A minibinder on the surface of a Rhizoctonia solani DRBM domain-containing protein

The surface covered by the binder was made mostly of loops, together with parts of the target's helices. It presented aromatic and aliphatic side chains, interspersed with charged groups and exposed backbone. The target was a DRBM domain-containing protein from Rhizoctonia solani, and the binder had 77 residues. All structures and binding outcomes described here were computed, not measured.

Target sequence: MPSNNIWTLRIDPAKNNWLEKLNEWAQIFKTSVDWEVISSTNEDKQIVHSAIPTIRGIRMSDCTGYGSSKKAAKNDAAKKLSDQERLVRYN

Starting binder: SLSEEQMAWYGLMLEFLVEMAPKMSPRALRRHLRLYIRRLERAEASPGARRLKRRILRMARRELRRVERRVAAEAAQ

This is the structural model for those sequences.
Amino acid sequence: MPSNNIWTLRIDPAKNNWLEKLNEWAQIFKTSVDWEVISSTNEDKQIVHSAIPTIRGIRMSDCTGYGSSKKAAKNDAAKKLSDQERLVRYN
Amino acid sequence: SLSEEQMAWYGLMLEFLVEMAPKMSPRALRRHLRLYIRRLERAEASPGARRLKRRILRMARRELRRVERRVAAEAAQ
């Protein structure tokens, strides 16, 4: 039985490419994702990034992503947007 | 419960769905609107978001009525 959720990003599990698919989604709707990225150092002296997405002026702090690079943080946020079914898709 | 900001995101999703409507069959649009409304009805709104939730639901239900008429008309042909 197919279990396609029409409100989640379609990713290749082997690629973990949530950010790439979010950007494709944004292109379909002729919009962009604005990112607020904050970098800090954790107690283990490792750099940690957070990324907060904004689309059309709506800031989604509850979908903040975290990662060891800025790209990884944005990728994590994209996954959260998809998991929470915040992204309408055309198929 | 959803804040006003989170509820505004539901409003944005409806705007995107309406923007895509001309590229969708009436049956596909009906499915998307039914899912959207069901999700929004189940979402608890904080006190500051309740008026916005009602407004978004009214708009979504209006769109659903329009597409339901289109689906019924096509089924009668």

Initially, the binder's first helix laid W9, L12, M13, F16, L17 and M20 across the target, while its second helix met target I6, W7 and E85. Each step changed the incumbent, the best design up to that point, and was judged against it.

With E15A/E19K, predicted binding came out far weaker than for the starting design. In the first helix, binder E19 had formed a salt bridge with target R56, which E15 only grazed. The variant had no reliable pose, but replacing an acid with lysine beside an arginine plausibly turned attraction into repulsion.

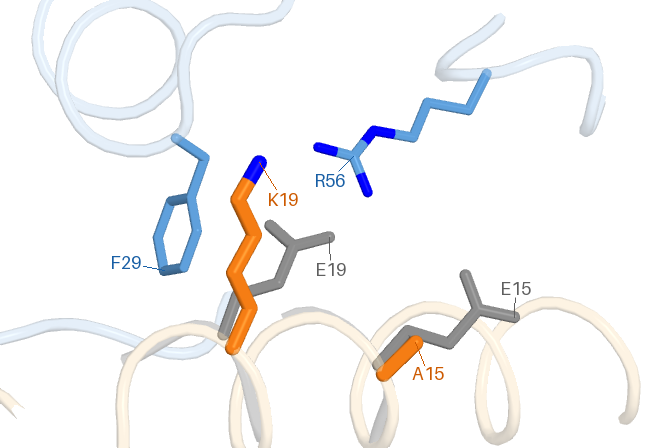
E19K/E15A overlaid on the earlier pose near target F29 and R56, with old side chains gray, new ones orange and target residues blue. Only one of the repeated predictions is pictured each time, with dashes for its possible hydrogen bonds; only those that persist from model to model count as bonds in the text.

Predicted binding strength for the M13Q/K23R variant seemed about level with the incumbent. Binder Q13 kept methionine's packing against target W7 and R86, lost V88, and hydrogen-bonded to the backbone of E85 and R86. R23 lost lysine's hold on target Y90. Gains and losses may have cancelled, and the starting design stayed.

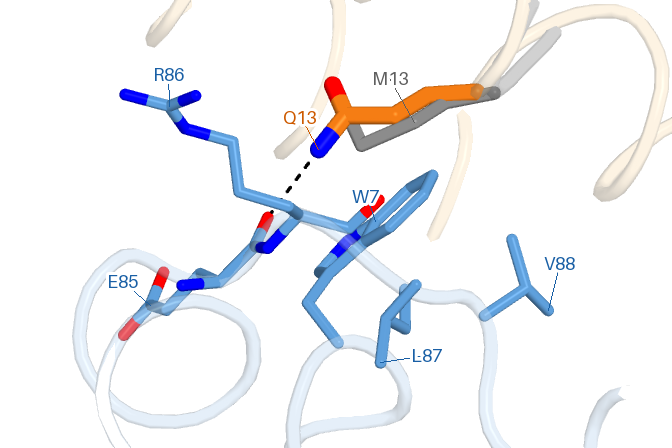
M13Q with target W7, E85, R86 and V88.

K23E/L35A rendered the binder more potent in the prediction, and became the incumbent. Binder E23 kept the backbone hydrogen bond to target Y90 but no longer packed against it, while A35, in the second helix, still touched target I6. Farther off, binder E5 gained hydrogen bonds to target S61, and A8 met I58. The local contacts did not explain the gain.

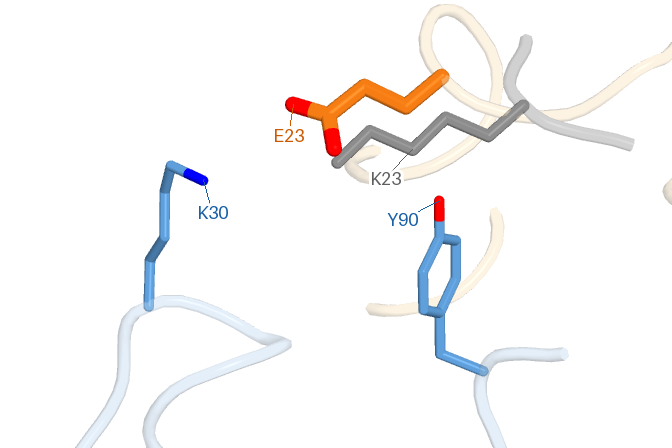
K23E with target K30 and Y90.

Setting L12F/L17Y against the incumbent gave the incumbent a large advantage in predicted binding. Binder L12 had rested on target I55, R56 and I58, and L17 on V88. No dependable pose emerged, and the aromatic rings may have been too bulky for these first-helix sites.

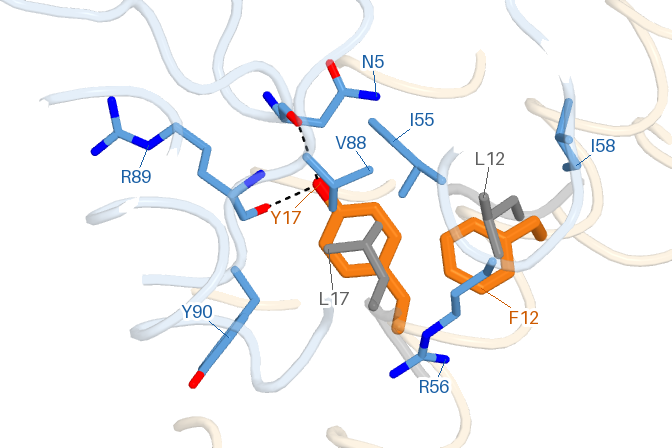
L12F/L17Y with target I55, R56, I58 and V88.

When it came to Y10L/F16K, modelled binding got much worse. Binder Y10 had no lasting target contact, but F16 lay among target W25, F29, T31, I55 and R56. The variant could not be placed with confidence. Burying a positive charge in this largely nonpolar patch was the likelier cost.

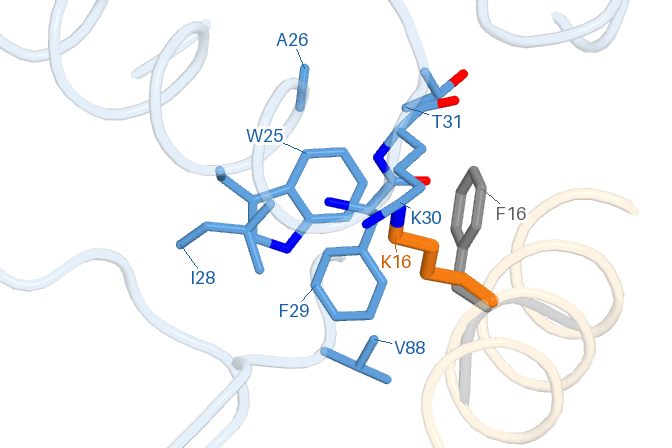
F16K overlaid on the earlier pose with target W25, F29 and T31.

With E15L/M20P/A35L, computed binding came out far weaker, and the pose was uncertain. Binder E15 had by now paired with target R56, M20 had packed on F29 and Y90, and A35 on I6. Leucine at 35 had been tolerated originally, so suspicion fell on the removed acid and on proline, which interrupts a helix's backbone hydrogen bonds.

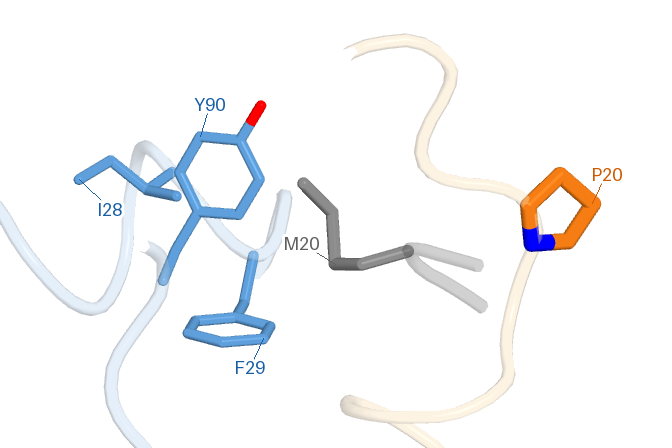
M20P overlaid on the earlier pose with target I28, F29 and Y90.

Predicted binding strength for E15R/L17Y seemed much lower than for the incumbent. Arginine replaced an acidic partner of target R56 with a like charge, and tyrosine again displaced the leucine on target V88. Without a trustworthy pose, repulsion and crowding could not be told apart.

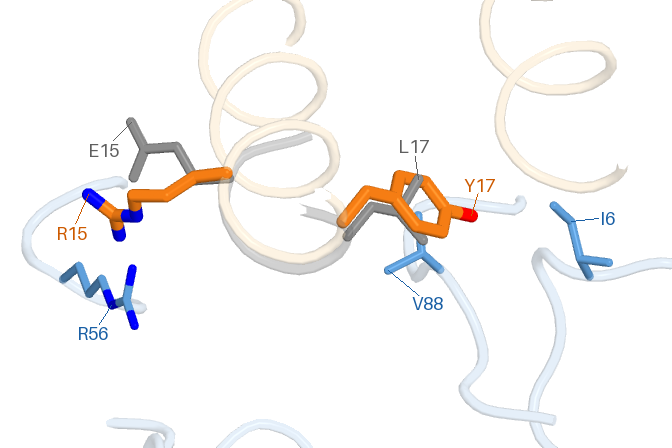
L17Y/E15R overlaid on the earlier pose with target I6, R56 and V88.

E19K/E23D rendered the modelled binder far less potent, leaving no settled pose. Binder E23 had bonded to target Y90 through its backbone, which aspartate could in principle also do. The change shared with the first step, reversal of the charge facing target R56, looked the more probable cause.

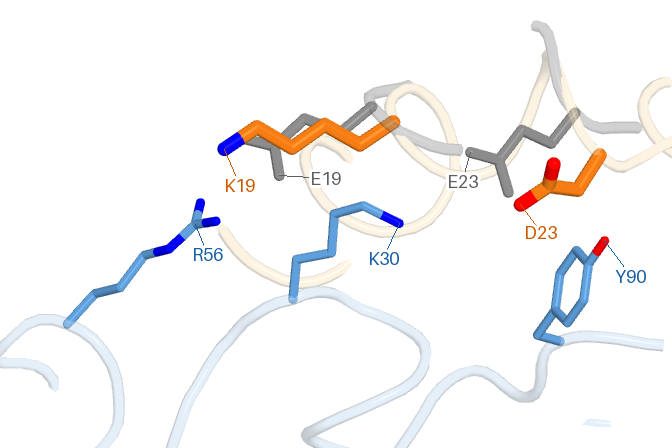
E19K/E23D overlaid on the earlier pose with target K30, R56 and Y90.

In predicted binding, L12I/F16L against the incumbent went heavily to the incumbent. Binder I12 kept target R56 but lost I55 and I58, while L16 kept W25 and F29 but lost T31, I55 and R56. Binder E5 also let go of target R59 and S61. Nonpolar character alone was apparently insufficient, and shape seemed to matter.

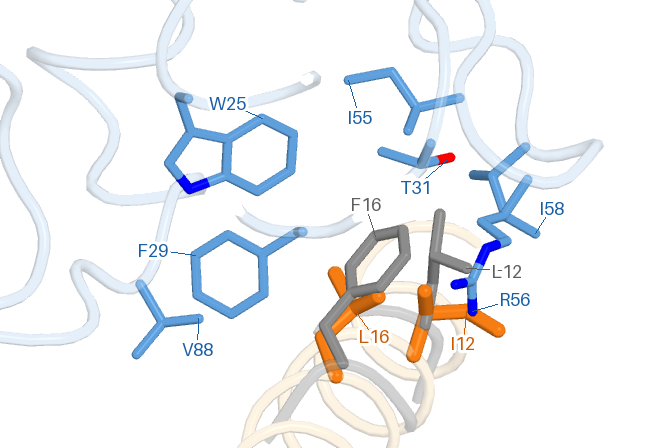
F16L/L12I with target W25, F29, T31, I55, R56 and I58.

As for E5L/M13A/A35P, expected binding got much worse, with no credible pose. Leucine could not reproduce binder E5's side-chain hydrogen bonding at target S61, and alanine was too short to replace M13 against target W25, R86, L87 and V88. Proline at the I6 contact risked distorting the second helix. Any of these could have contributed.

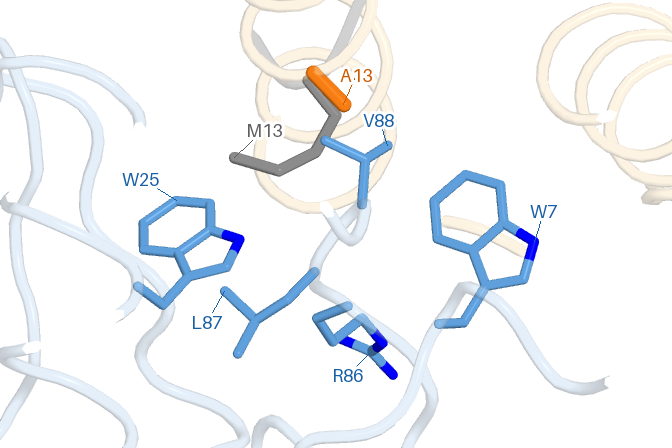
M13A overlaid on the earlier pose with target W7, W25, R86, L87 and V88.

With E5Q/L12I/F16Y, predicted binding came out far weaker, and the placement was again unreliable. Glutamine removed the charge near target R59, isoleucine put a branch close to the backbone opposite I55 and I58, and tyrosine added a hydroxyl at the W25 and F29 patch. L12I had now appeared in repeated losses, though never alone.

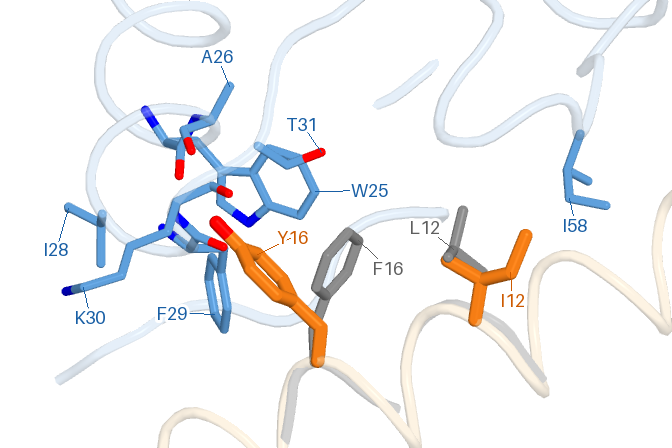
F16Y/L12I overlaid on the earlier pose with target W25, F29, T31 and I58.

Computed binding strength for L12F/H32K seemed far below the incumbent's. In the second helix, binder H32 had packed on target I6 and bonded to the backbone of R89. No firm pose showed what lysine did there, but the recurrence of L12F suggested a poor fit for the ring beside target I55 and I58.

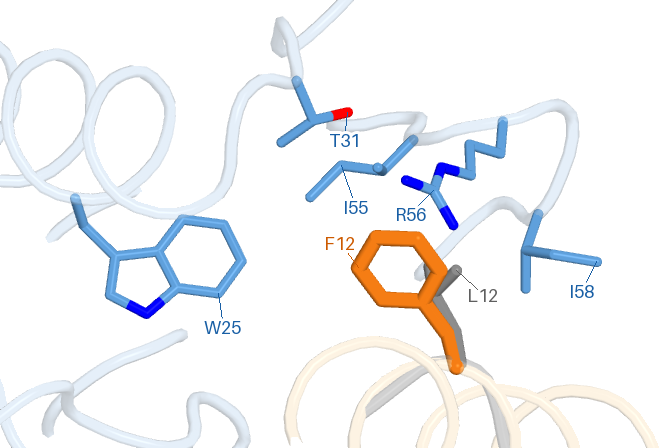
L12F overlaid on the earlier pose with target I55, R56 and I58.

A8E/F16M rendered the binder more potent by prediction, and both changes were carried forward. Binder E8 only brushed target I58, where alanine had packed. M16 retained target W25, F29 and T31 while giving up I55 and R56. Elsewhere, binder Q6 met target M60, Y10 hydrogen-bonded to E85 and R86, and E15 lost its salt bridge. Flexible methionine may have let the helix settle differently, although its effect was not isolated.

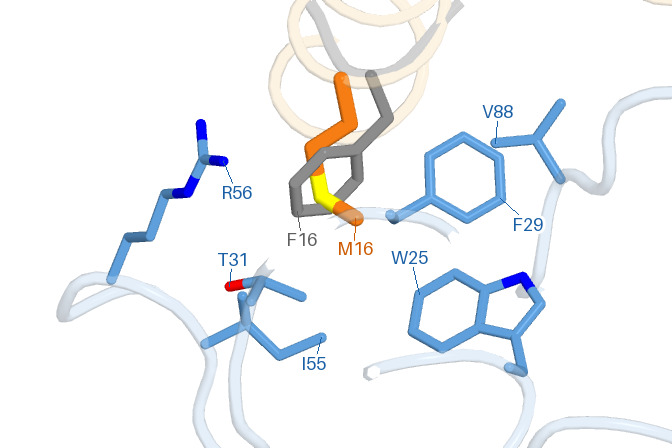
F16M with target W25, F29, T31, I55 and R56.

Between M13L/H32A and the incumbent, predicted binding favored the variant, which took over. Binder L13 kept target W25 and V88 and exchanged L87 for W7. A32 surrendered histidine's packing on target I6 and its bond to R89. Binder W9 reached target W25 and M16 reached R56, while E5 left R59 and S61. Better nonpolar packing may have outweighed the lost hydrogen bonds.

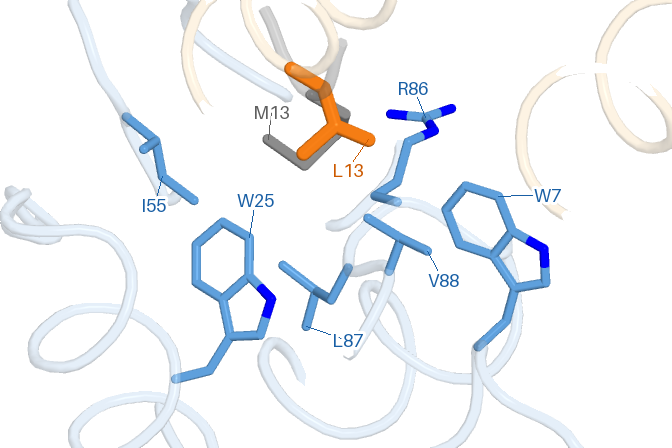
M13L with target W7, W25, L87 and V88.

When it came to E5Q/M16I, modelled binding got worse, and the incumbent stayed. Binder position 5 scarcely touched target I58 and R59 in either form. I16 kept target F29 and R56 but lost T31, suggesting that isoleucine lacked methionine's reach.

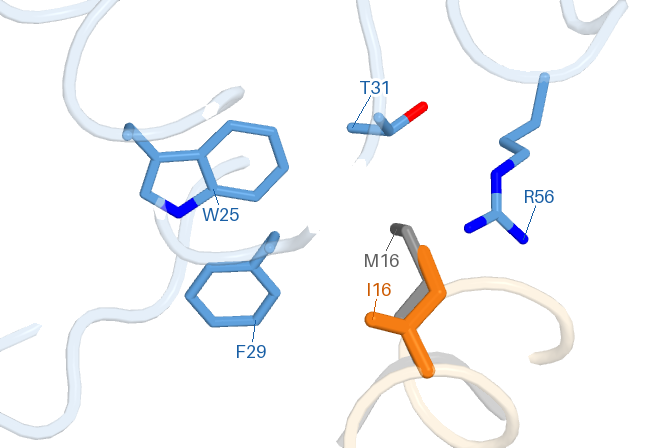
M16I with target W25, F29, T31 and R56.

With M20Q/A28Q/A32S, predicted binding came out stronger, and all three changes were kept. Binder Q20 preserved packing on target F29 and Y90 but lost K30. In the second helix, Q28 and S32 hydrogen-bonded to the backbone of target Y90 and R89, respectively, where the alanines had barely made contact. Binder R31 also bonded to the backbone of target N4, though close to the like charge of R10, and E23 lost a salt bridge to K30. The new hydrogen bonds plausibly drove the gain.

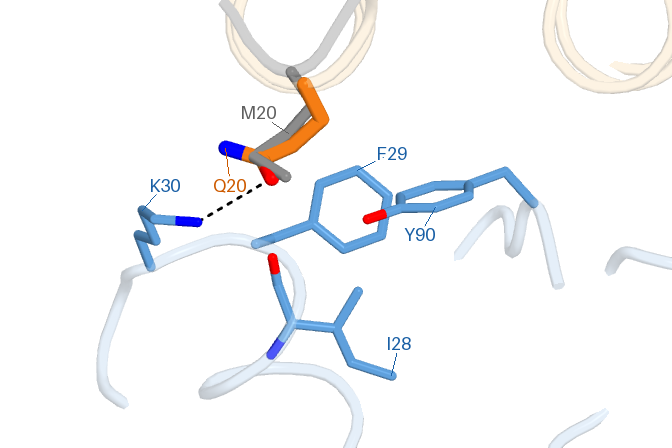
M20Q with target F29, K30 and Y90.

This variant was the best overall, with a confident modelled interface and predicted binding far better than at the start. It carried A8E/M13L/F16M/M20Q/K23E/A28Q/H32S/L35A.

Final binder: SLSEEQMEWYGLLLEMLVEQAPEMSPRQLRRSLRAYIRRLERAEASPGARRLKRRILRMARRELRRVERRVAAEAAQ

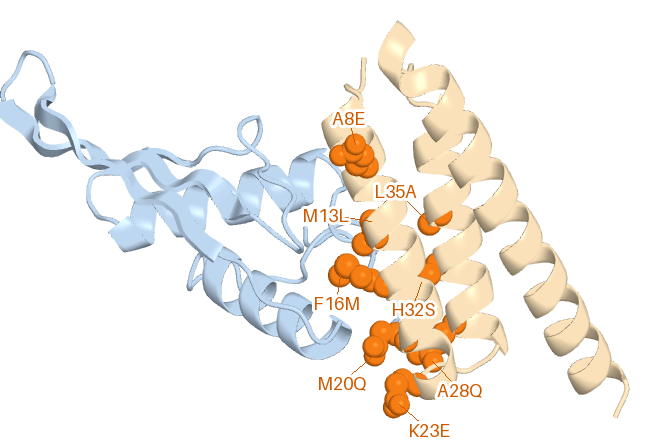
The whole final complex, with the target pale blue, the binder pale orange and side chains that differ from the start as orange spheres.

The predictions favored a first helix with closely fitted nonpolar side chains: binder W9 against target W25, I55, I58, M60 and R86, leucine at 12 on I58, leucine at 13 among W7, W25 and V88, methionine at 16 across W25, F29 and T31, and leucine at 17 on F29 and V88. Around these, they favored an acid at binder 19 facing target R56, and neutral polar side chains at 28 and 32 for the backbone of Y90 and R89. Binder Y10 and R39, never successfully or never at all replaced, respectively, held the region around target W7 and E85. Although every change was tested in combination, the predictions argued against aromatic rings at 12 and 17, isoleucine at 12 or 16, lysine at 16 or 19, and proline within either helix.